Q: The target is an SRPBCC domain-containing protein from an unclassified Streptomyces, possibly just one domain of it.

Target sequence: MTTGLTRDAGWEIGVSRTLPLPPEAVWDFLVSPEGVELWLGKGVRLPAVTGATYERADGVTGEVRSCRPGDRIRVTYGPSTVQVTVSAARSGDGAVLRFHQERLADAEERERRRAHWKAVVAEVESALGVDRGRE

Starting minibinder: GLLEGTYDDDERVQILRAMAEHLRRSPRVSRERLDEYQWFYRQMIDFYPPEGAAELERLLRRAERAQ

The two are predicted to dock like this:
């Protein structure tokens, strides 16, 4: 069985974390200028609007393919696609944050993106002041 | 524990597989263990309910009836 490879999305990986914050607070941060820099790169500016584009300092470019405010945003990231999702945790007062990236070239890139998204989650936790359970 | 932390998709698949295997072999599990399994399953289905989630849901219902 080929891990991380699907017939519909190519190589892909998702990383998620339940946060003790309301979904709307997590969402508002992720689409804020500070949040966007955490998951797309320093200096990146991106309004959460379908068709908006961005360019990273390393030359990677992308475009917002879809956005459901308070819920999810899907952007291209060079030849790959990134989706950020925020939903209500089952307990009712928390949020589940998920980063997913698909159309990765191979297993090595998948491993690099796994590590990347885990680091991004940690940075988001730190920025939101909710580093519970990491240590 | 198990319910705290950052999880990637491979870890989620392994947790789901282990839960399913345990419930297939031993449908009578402690109330504490069953509550933990149901909570973790619920965390996963909120994001992406995989094909295996349907089987695991059936196994969880069977375990609940065996209480």
């Amino acid at each position: 069985m080929t891990t991380g490879l699907t017939r519909d999305a190519g190589w892909e990986i998702g990383v998620s974390r339940t946060l003790p914050l309301p979904p709307e607070a997590v969402w508002d941060f992720l689409v804020s200028p500070e949040g966007v820099e955490l998951w797309l790169g320093k200096g990146v500016r991106l309004p959460a609007v379908t068709g908006a584009t961005y360019e990273r300092a390393d030359g990677v470019t992308g475009e917002v393919r879809s956005c459901r405010p308070g819920d999810r945003i899907r952007v291209t990231y060079g030849p790959s696609t990134v989706q950020v999702t925020v939903s209500a945790a089952r307990s009712g007062d928390g949020a589940v944050l998920r980063f997913h990236q698909e159309r990765l070239a191979d297993a090595e890139e998948r491993e690099r993106r796994r590590a990347h998204w885990k680091a991004v989650v940690a940075e988001v936790e730190s920025a939101l002041g909710v580093d519970r359970g990491r240590e | 524990g198990l319910l705290e932390g950052t999880y990637d998709d491979d870890e989620r698949v392994q947790i789901l597989r282990a839960m399913a295997e345990h419930l297939r072999r031993s449908p009578r599990v402690s109330r504490e263990r069953l509550d933990e399994y149901q909570w973790f399953y619920r965390q996963m289905i909120d994001f992406y309910p995989p094909e295996g989630a349907a089987e695991l849901e059936r196994l969880l219902r069977r375990a609940e009836r065996a209480q």

All structures and effects here are computational predictions, not measurements.

What happens with G5S, D8S and R42E? Binder G5 hydrogen-bonds through the backbone to target R17, D8 packs and forms salt bridges with target R114 and K118, and R42 sits near target R90.

A: Binding is predicted to weaken greatly, with no reliable pose. Losing D8's charge may outweigh any relief of repulsion at position 42.

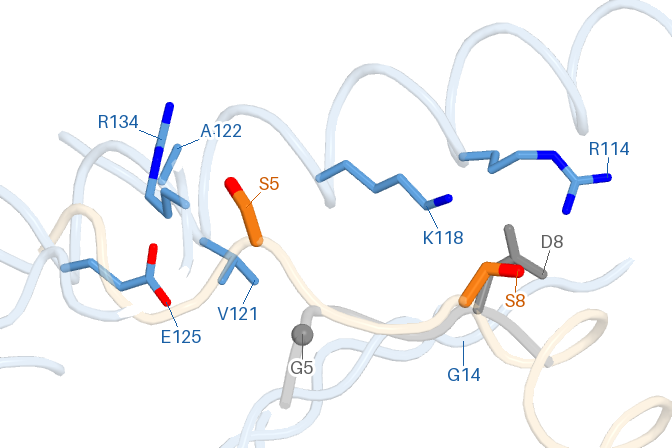
D8S and G5S overlaid on the earlier pose near target R114, K118 and V121, with old side chains gray, new ones orange and target residues blue. Each close-up shows one of several predicted models, with close polar atoms joined by dashes; the text counts only contacts that most of the models share.

Q: And Y7W, D8N, D9N and D10Q? Y7 pairs backbones with target S16, and D9 with target G14. D8, D9 and D10 form salt bridges across target R98, R110, R114 and K118.

A: A large predicted loss, leaving the binder's placement uncertain. Amides can hydrogen-bond but lack the negative charge this basic surface probably favors.

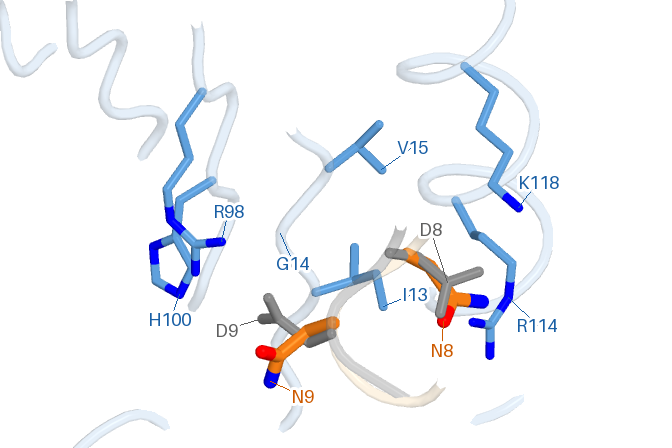
D9N and D8N overlaid near target R98, R114 and K118.

Q: What about R12L, V13R, W39Y and I45R? R12 hydrogen-bonds to target S16 near target R98, W39 packs against target R90, and V13 and I45 make no lasting contact.

A: They are predicted to strengthen binding, giving a new working design. L12 only grazes S16, Y39 and binder Q43 pack against R90, and R45 stays free. Removing repulsion from R98 may help, though R13 now sits near the similarly charged target R110.

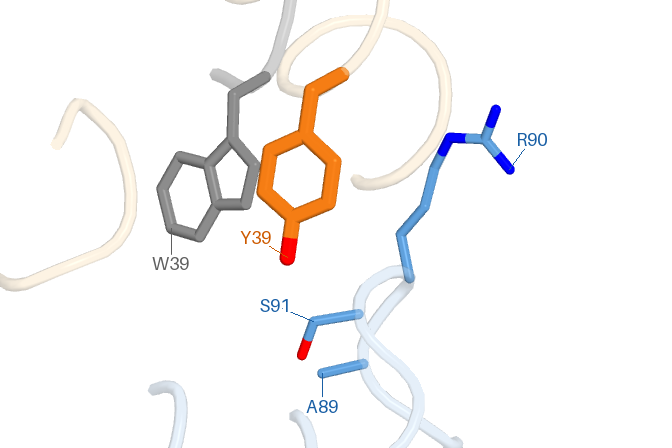
W39Y beside target A89, R90 and S91.

Q: How do E4Y, D8Y, F47E and Y48T fare? E4 has a backbone hydrogen bond to target R17, and D8 pairs with target R114 and K118. F47 rests on target V96 and R98, which Y48 brushes.

A: They are predicted to be strongly deleterious, and no dependable pose emerges. Losing D8's charge or F47's nonpolar packing could be responsible.

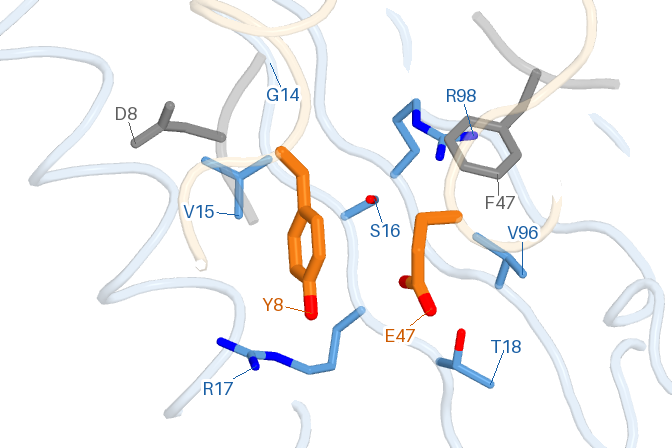
D8Y and F47E with target S16, V96 and R98.

Q: And L3F, D10Y and R42Y? L3 skims target T18, D10 forms salt bridges with target R110 and R114, and R42 packs against target R90.

A: Binding is predicted to weaken. F3 makes a backbone hydrogen bond to target R17, Y10 packs on target T3, and Y42 stays against R90. These contacts apparently fail to replace the salt bridges.

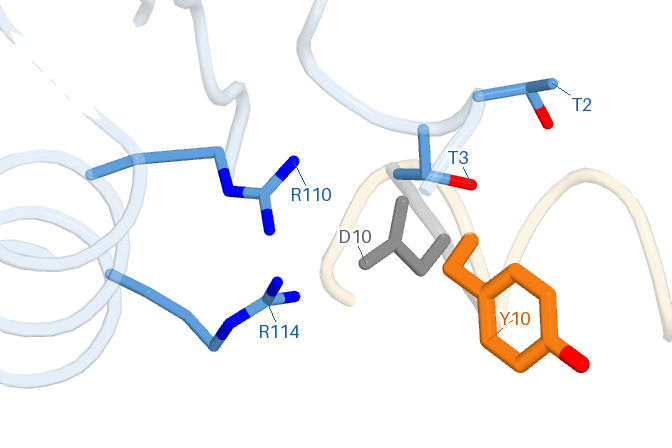
D10Y among target T3, R110 and R114.

Q: What of E4W, D9Y and D10W? E4 hydrogen-bonds to target R17, D9 engages target G14 and R98, and D10 pairs with target R110 and R114.

A: The predicted loss is large, with no settled pose. Aromatic rings probably substitute poorly for small acids facing arginines.

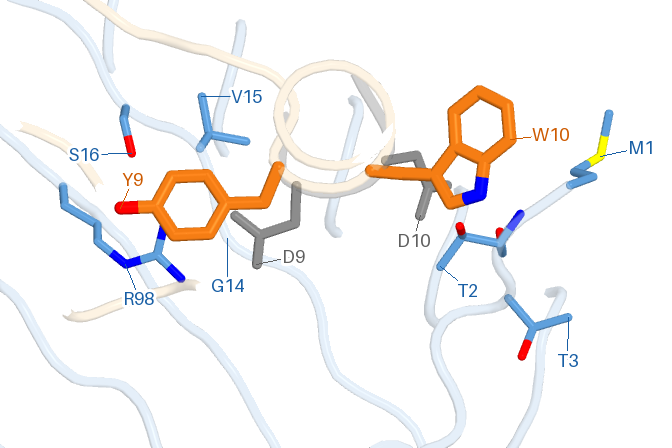
D9Y and D10W overlaid near target T3, G14 and R98.

Q: What about D8G, Y39L and R42K? D8 meets target R114 and K118, while Y39 and R42 lie against target R90.

A: Predicted binding weakens sharply, and the pose becomes unreliable. Glycine removes D8's charge and packing, though altered packing at R90 may contribute.

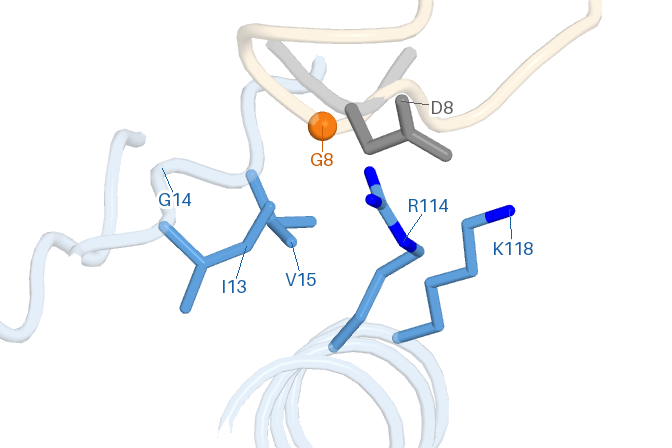
D8G near target R114 and K118.

Q: And G5D, D10N and F47V? G5 hydrogen-bonds to target R17, D10 pairs with target R110 and R114, and F47 covers target V96 and R98.

A: A large predicted loss, without a trustworthy pose. Asparagine lacks the charge, valine has less reach, and replacing glycine may constrain the loop.

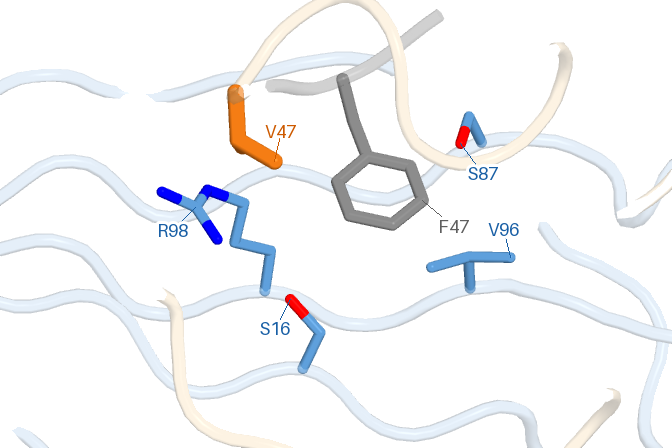
F47V overlaid near target V96 and R98.

Q: How about G5W, T6M and D8W? G5 contacts target R17, T6 packs on target V121, and D8 pairs with target R114 and K118.

A: These are predicted to be highly deleterious, leaving no clear placement. The added bulk may crowd the loop, and position 8 loses its charge.

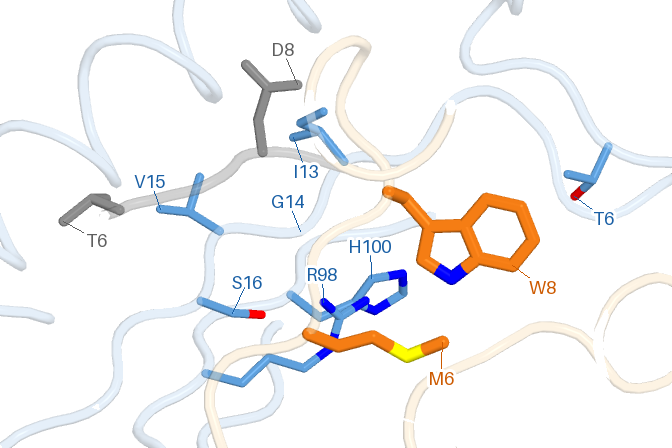
D8W and T6M overlaid near target G14, S16 and R98.

Q: What do Y7M, L12R and F47V do? Y7 pairs backbones with target S16, L12 grazes it, and F47 packs on target V96 and R98.

A: They are predicted to weaken binding greatly, with no credible pose. The starting design accommodates R12, so reduced packing at position 47 is a plausible suspect, though not isolated.

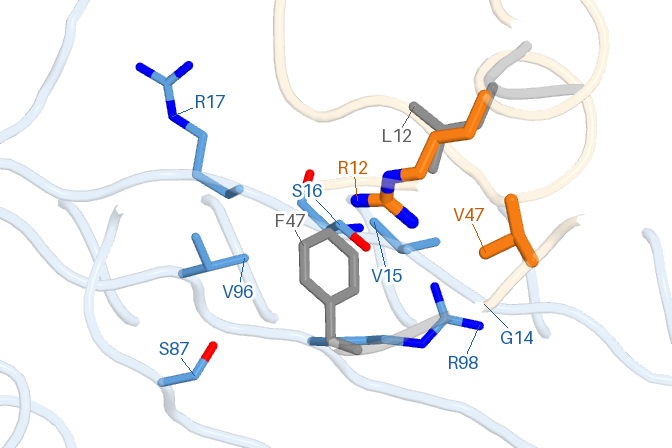
F47V and L12R overlaid near target S16, V96 and R98.

Q: And D8S, R13I and Y48S? D8 pairs with target R114 and K118, R13 lies near target R110, and Y48 brushes target R98.

A: Another large predicted loss, with the pose unresolved. Any relief of repulsion at position 13 seems too small to offset losing D8.

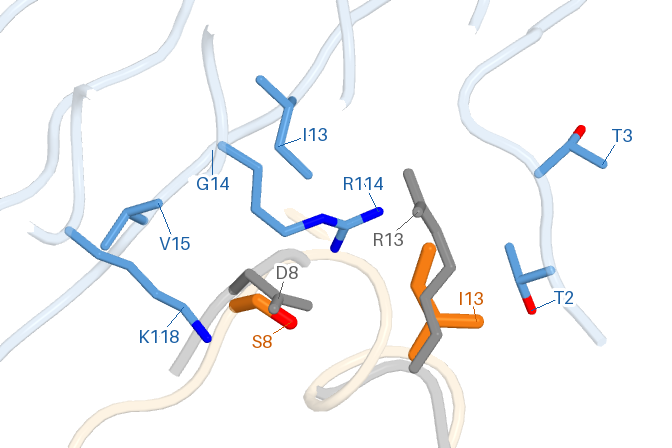
D8S and R13I overlaid near target R114 and K118.

Q: What about Y7K, Y48F and E57R? Y7 pairs backbones with target S16, Y48 brushes target R98, and E57 has no lasting contact.

A: The set is predicted to be beneficial and becomes the working design. K7 keeps the pairing, which needs no particular side chain, while F48 and R57 make no stable contact. Binder Y39 adds packing on target A89 and a hydrogen bond to target R90's backbone. That may offset losing R42's packing there and the hydrogen bonds from E4 and G5 to target R17.

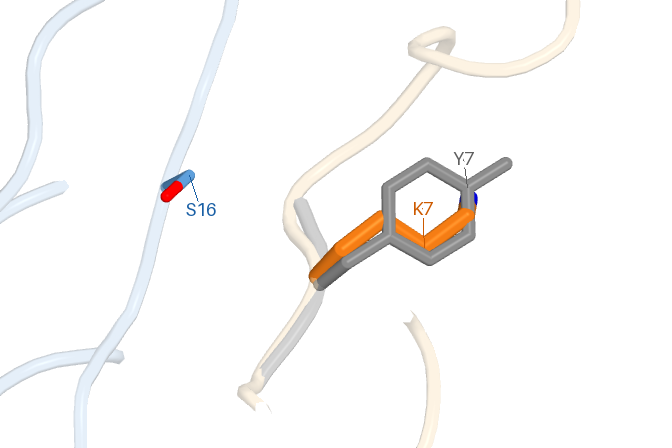
Y7K beside target S16.

Q: How do L3F, E11R and F48Y fare? L3 skims target T18, E11 forms a salt bridge with target K118, and F48 has no regular partner.

A: Binding is predicted to weaken substantially, and no reliable pose remains. F3 and Y48 each appear in earlier designs that keep a pose, so suspicion falls on reversing the charge facing K118.

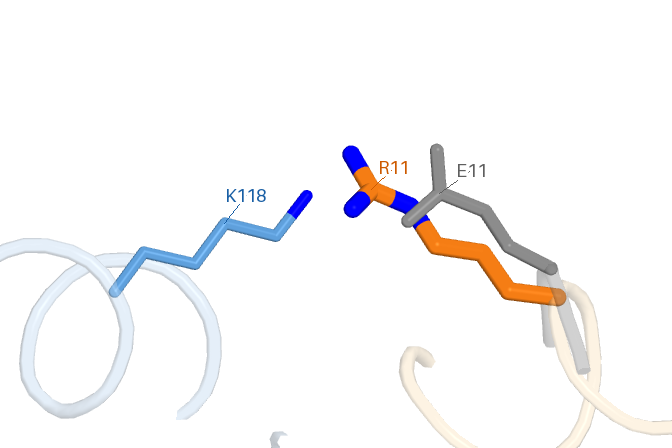
E11R overlaid near target K118.

Q: And G5N, E11R and P49F? G5 lightly touches target S16 and R17, E11 pairs with target K118, and P49 grazes target R7.

A: A large predicted loss, with uncertain placement. The recurrence of E11R supports repulsion from K118 as a cause.

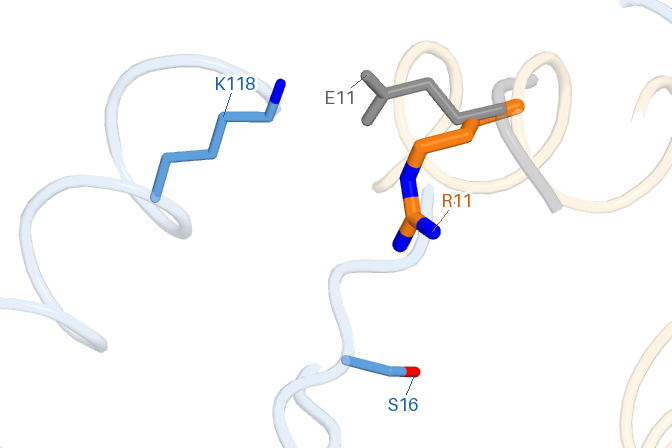
E11R overlaid near target S16 and K118.

Q: What about L16M, M19I and A66Q, at helical positions without lasting target contact?

A: They are predicted to be neutral, so the working design stays. The new residues also make no stable contact, which probably explains the lack of effect.

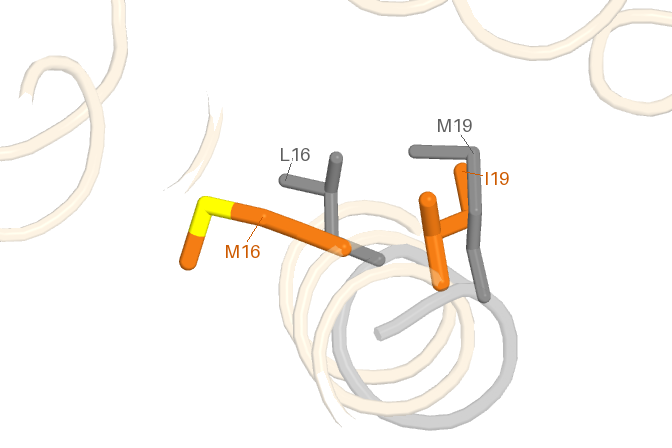
L16M and M19I, with no target residue close enough to draw.

Q: And D9F, E11R, F48I and P49S? D9 engages target I13, G14 and R98, and E11 pairs with target K118. F48 has no regular partner, and P49 grazes target R7.

A: The combination is predicted to be strongly deleterious, with no dependable pose. Removing acids that face R98 and K118 is the likeliest reason.

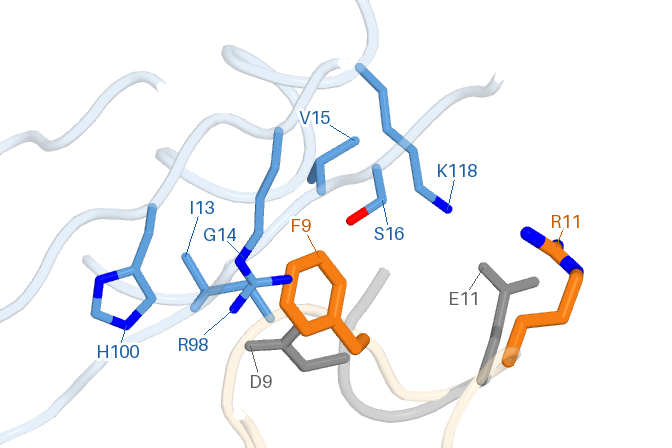
D9F and E11R overlaid near target G14, R98 and K118.

Q: What of G5D, D10Y and R13G? G5 skims target S16 and R17, D10 pairs with target R110 and R114, and R13 hydrogen-bonds to target T2's backbone.

A: Predicted binding falls steeply, and the pose is unclear. D10Y keeps a pose in an earlier step, so a constrained loop or a glycine-loosened helix may compound the lost charge.

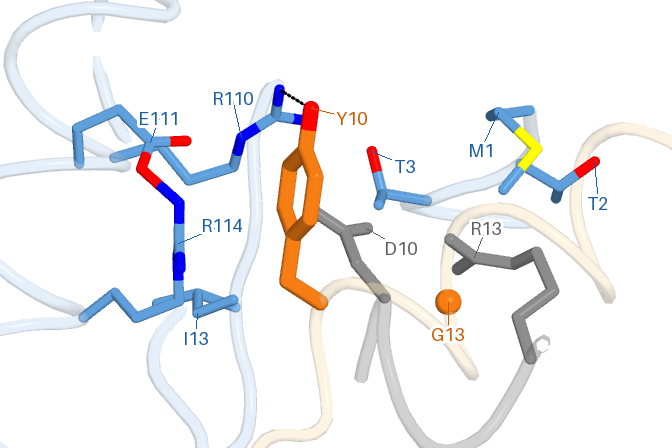
D10Y and R13G near target T2, R110 and R114.

Q: How about E4D, M19I and P50F? E4 brushes target R17, while M19 and P50 make no lasting contact.

A: A large predicted gain makes this the working design. D4 still brushes R17, I19 and F50 have no steady target partner, and binder D9 stops packing on target I13. The contacts do not explain the gain.

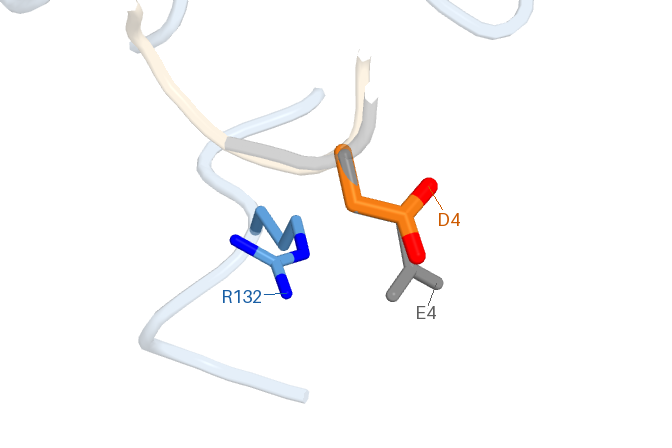
E4D near target R132.

Q: And T6S, D9W and F47T? T6 packs on target V121, D9 engages target G14 and R98, and F47 rests on target S16 and R98.

A: They are predicted to weaken binding greatly, leaving no reliable pose. R98 would lose its acidic and aromatic partners together, which may be decisive.

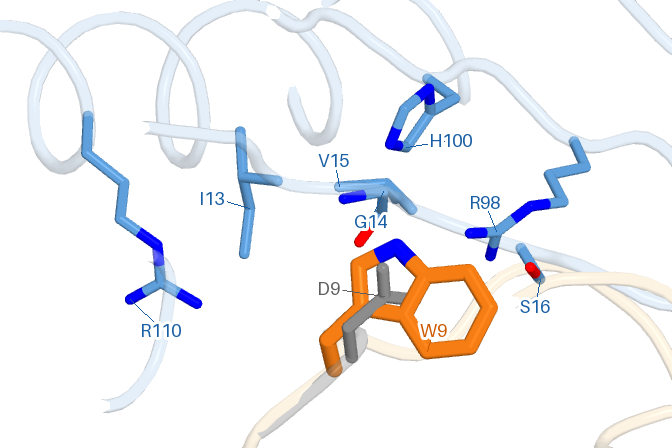
D9W overlaid near target G14, S16 and R98.

Q: Which design comes out best?

A: The one carrying E4D, Y7K, R12L, V13R, M19I, W39Y, I45R, Y48F, P50F and E57R. It is predicted to bind far more strongly than the start, with a confident pose.

Final sequence: GLLDGTKDDDELRQILRAIAEHLRRSPRVSRERLDEYQYFYRQMRDFFPFEGAAELRRLLRRAERAQ

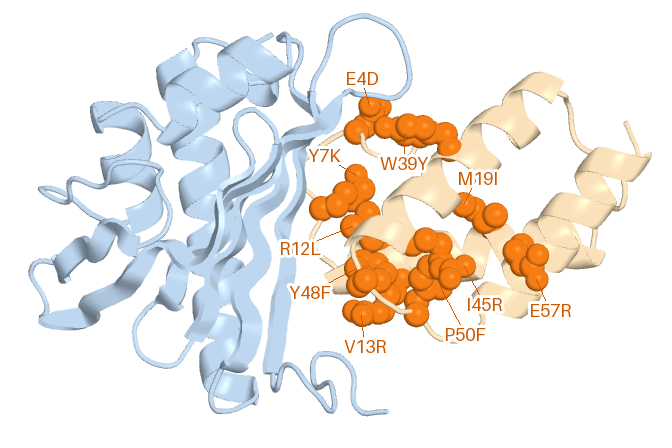
The final complex, with the target pale blue, the binder pale orange and side chains changed from the start as orange spheres.

Q: What does this target want from a binder?

A: The predictions favor an acidic stretch: binder D8 against target R114 and K118, D9 against R98, D10 against R110 and R114, and E11 against K118. Binder positions 7 and 9 pair backbones with target S16 and G14, and position 7 accepts tyrosine or lysine.

They also favor keeping binder T6 on target V121, aromatic F47 on target S16 and R98, and tyrosine at position 39 on target R90.

Avoid neutralizing or reversing the acids, replacing them with aromatics, or shrinking F47. Every step replacing G5 is also a predicted loss. Because substitutions always come in groups, each of these preferences remains an inference.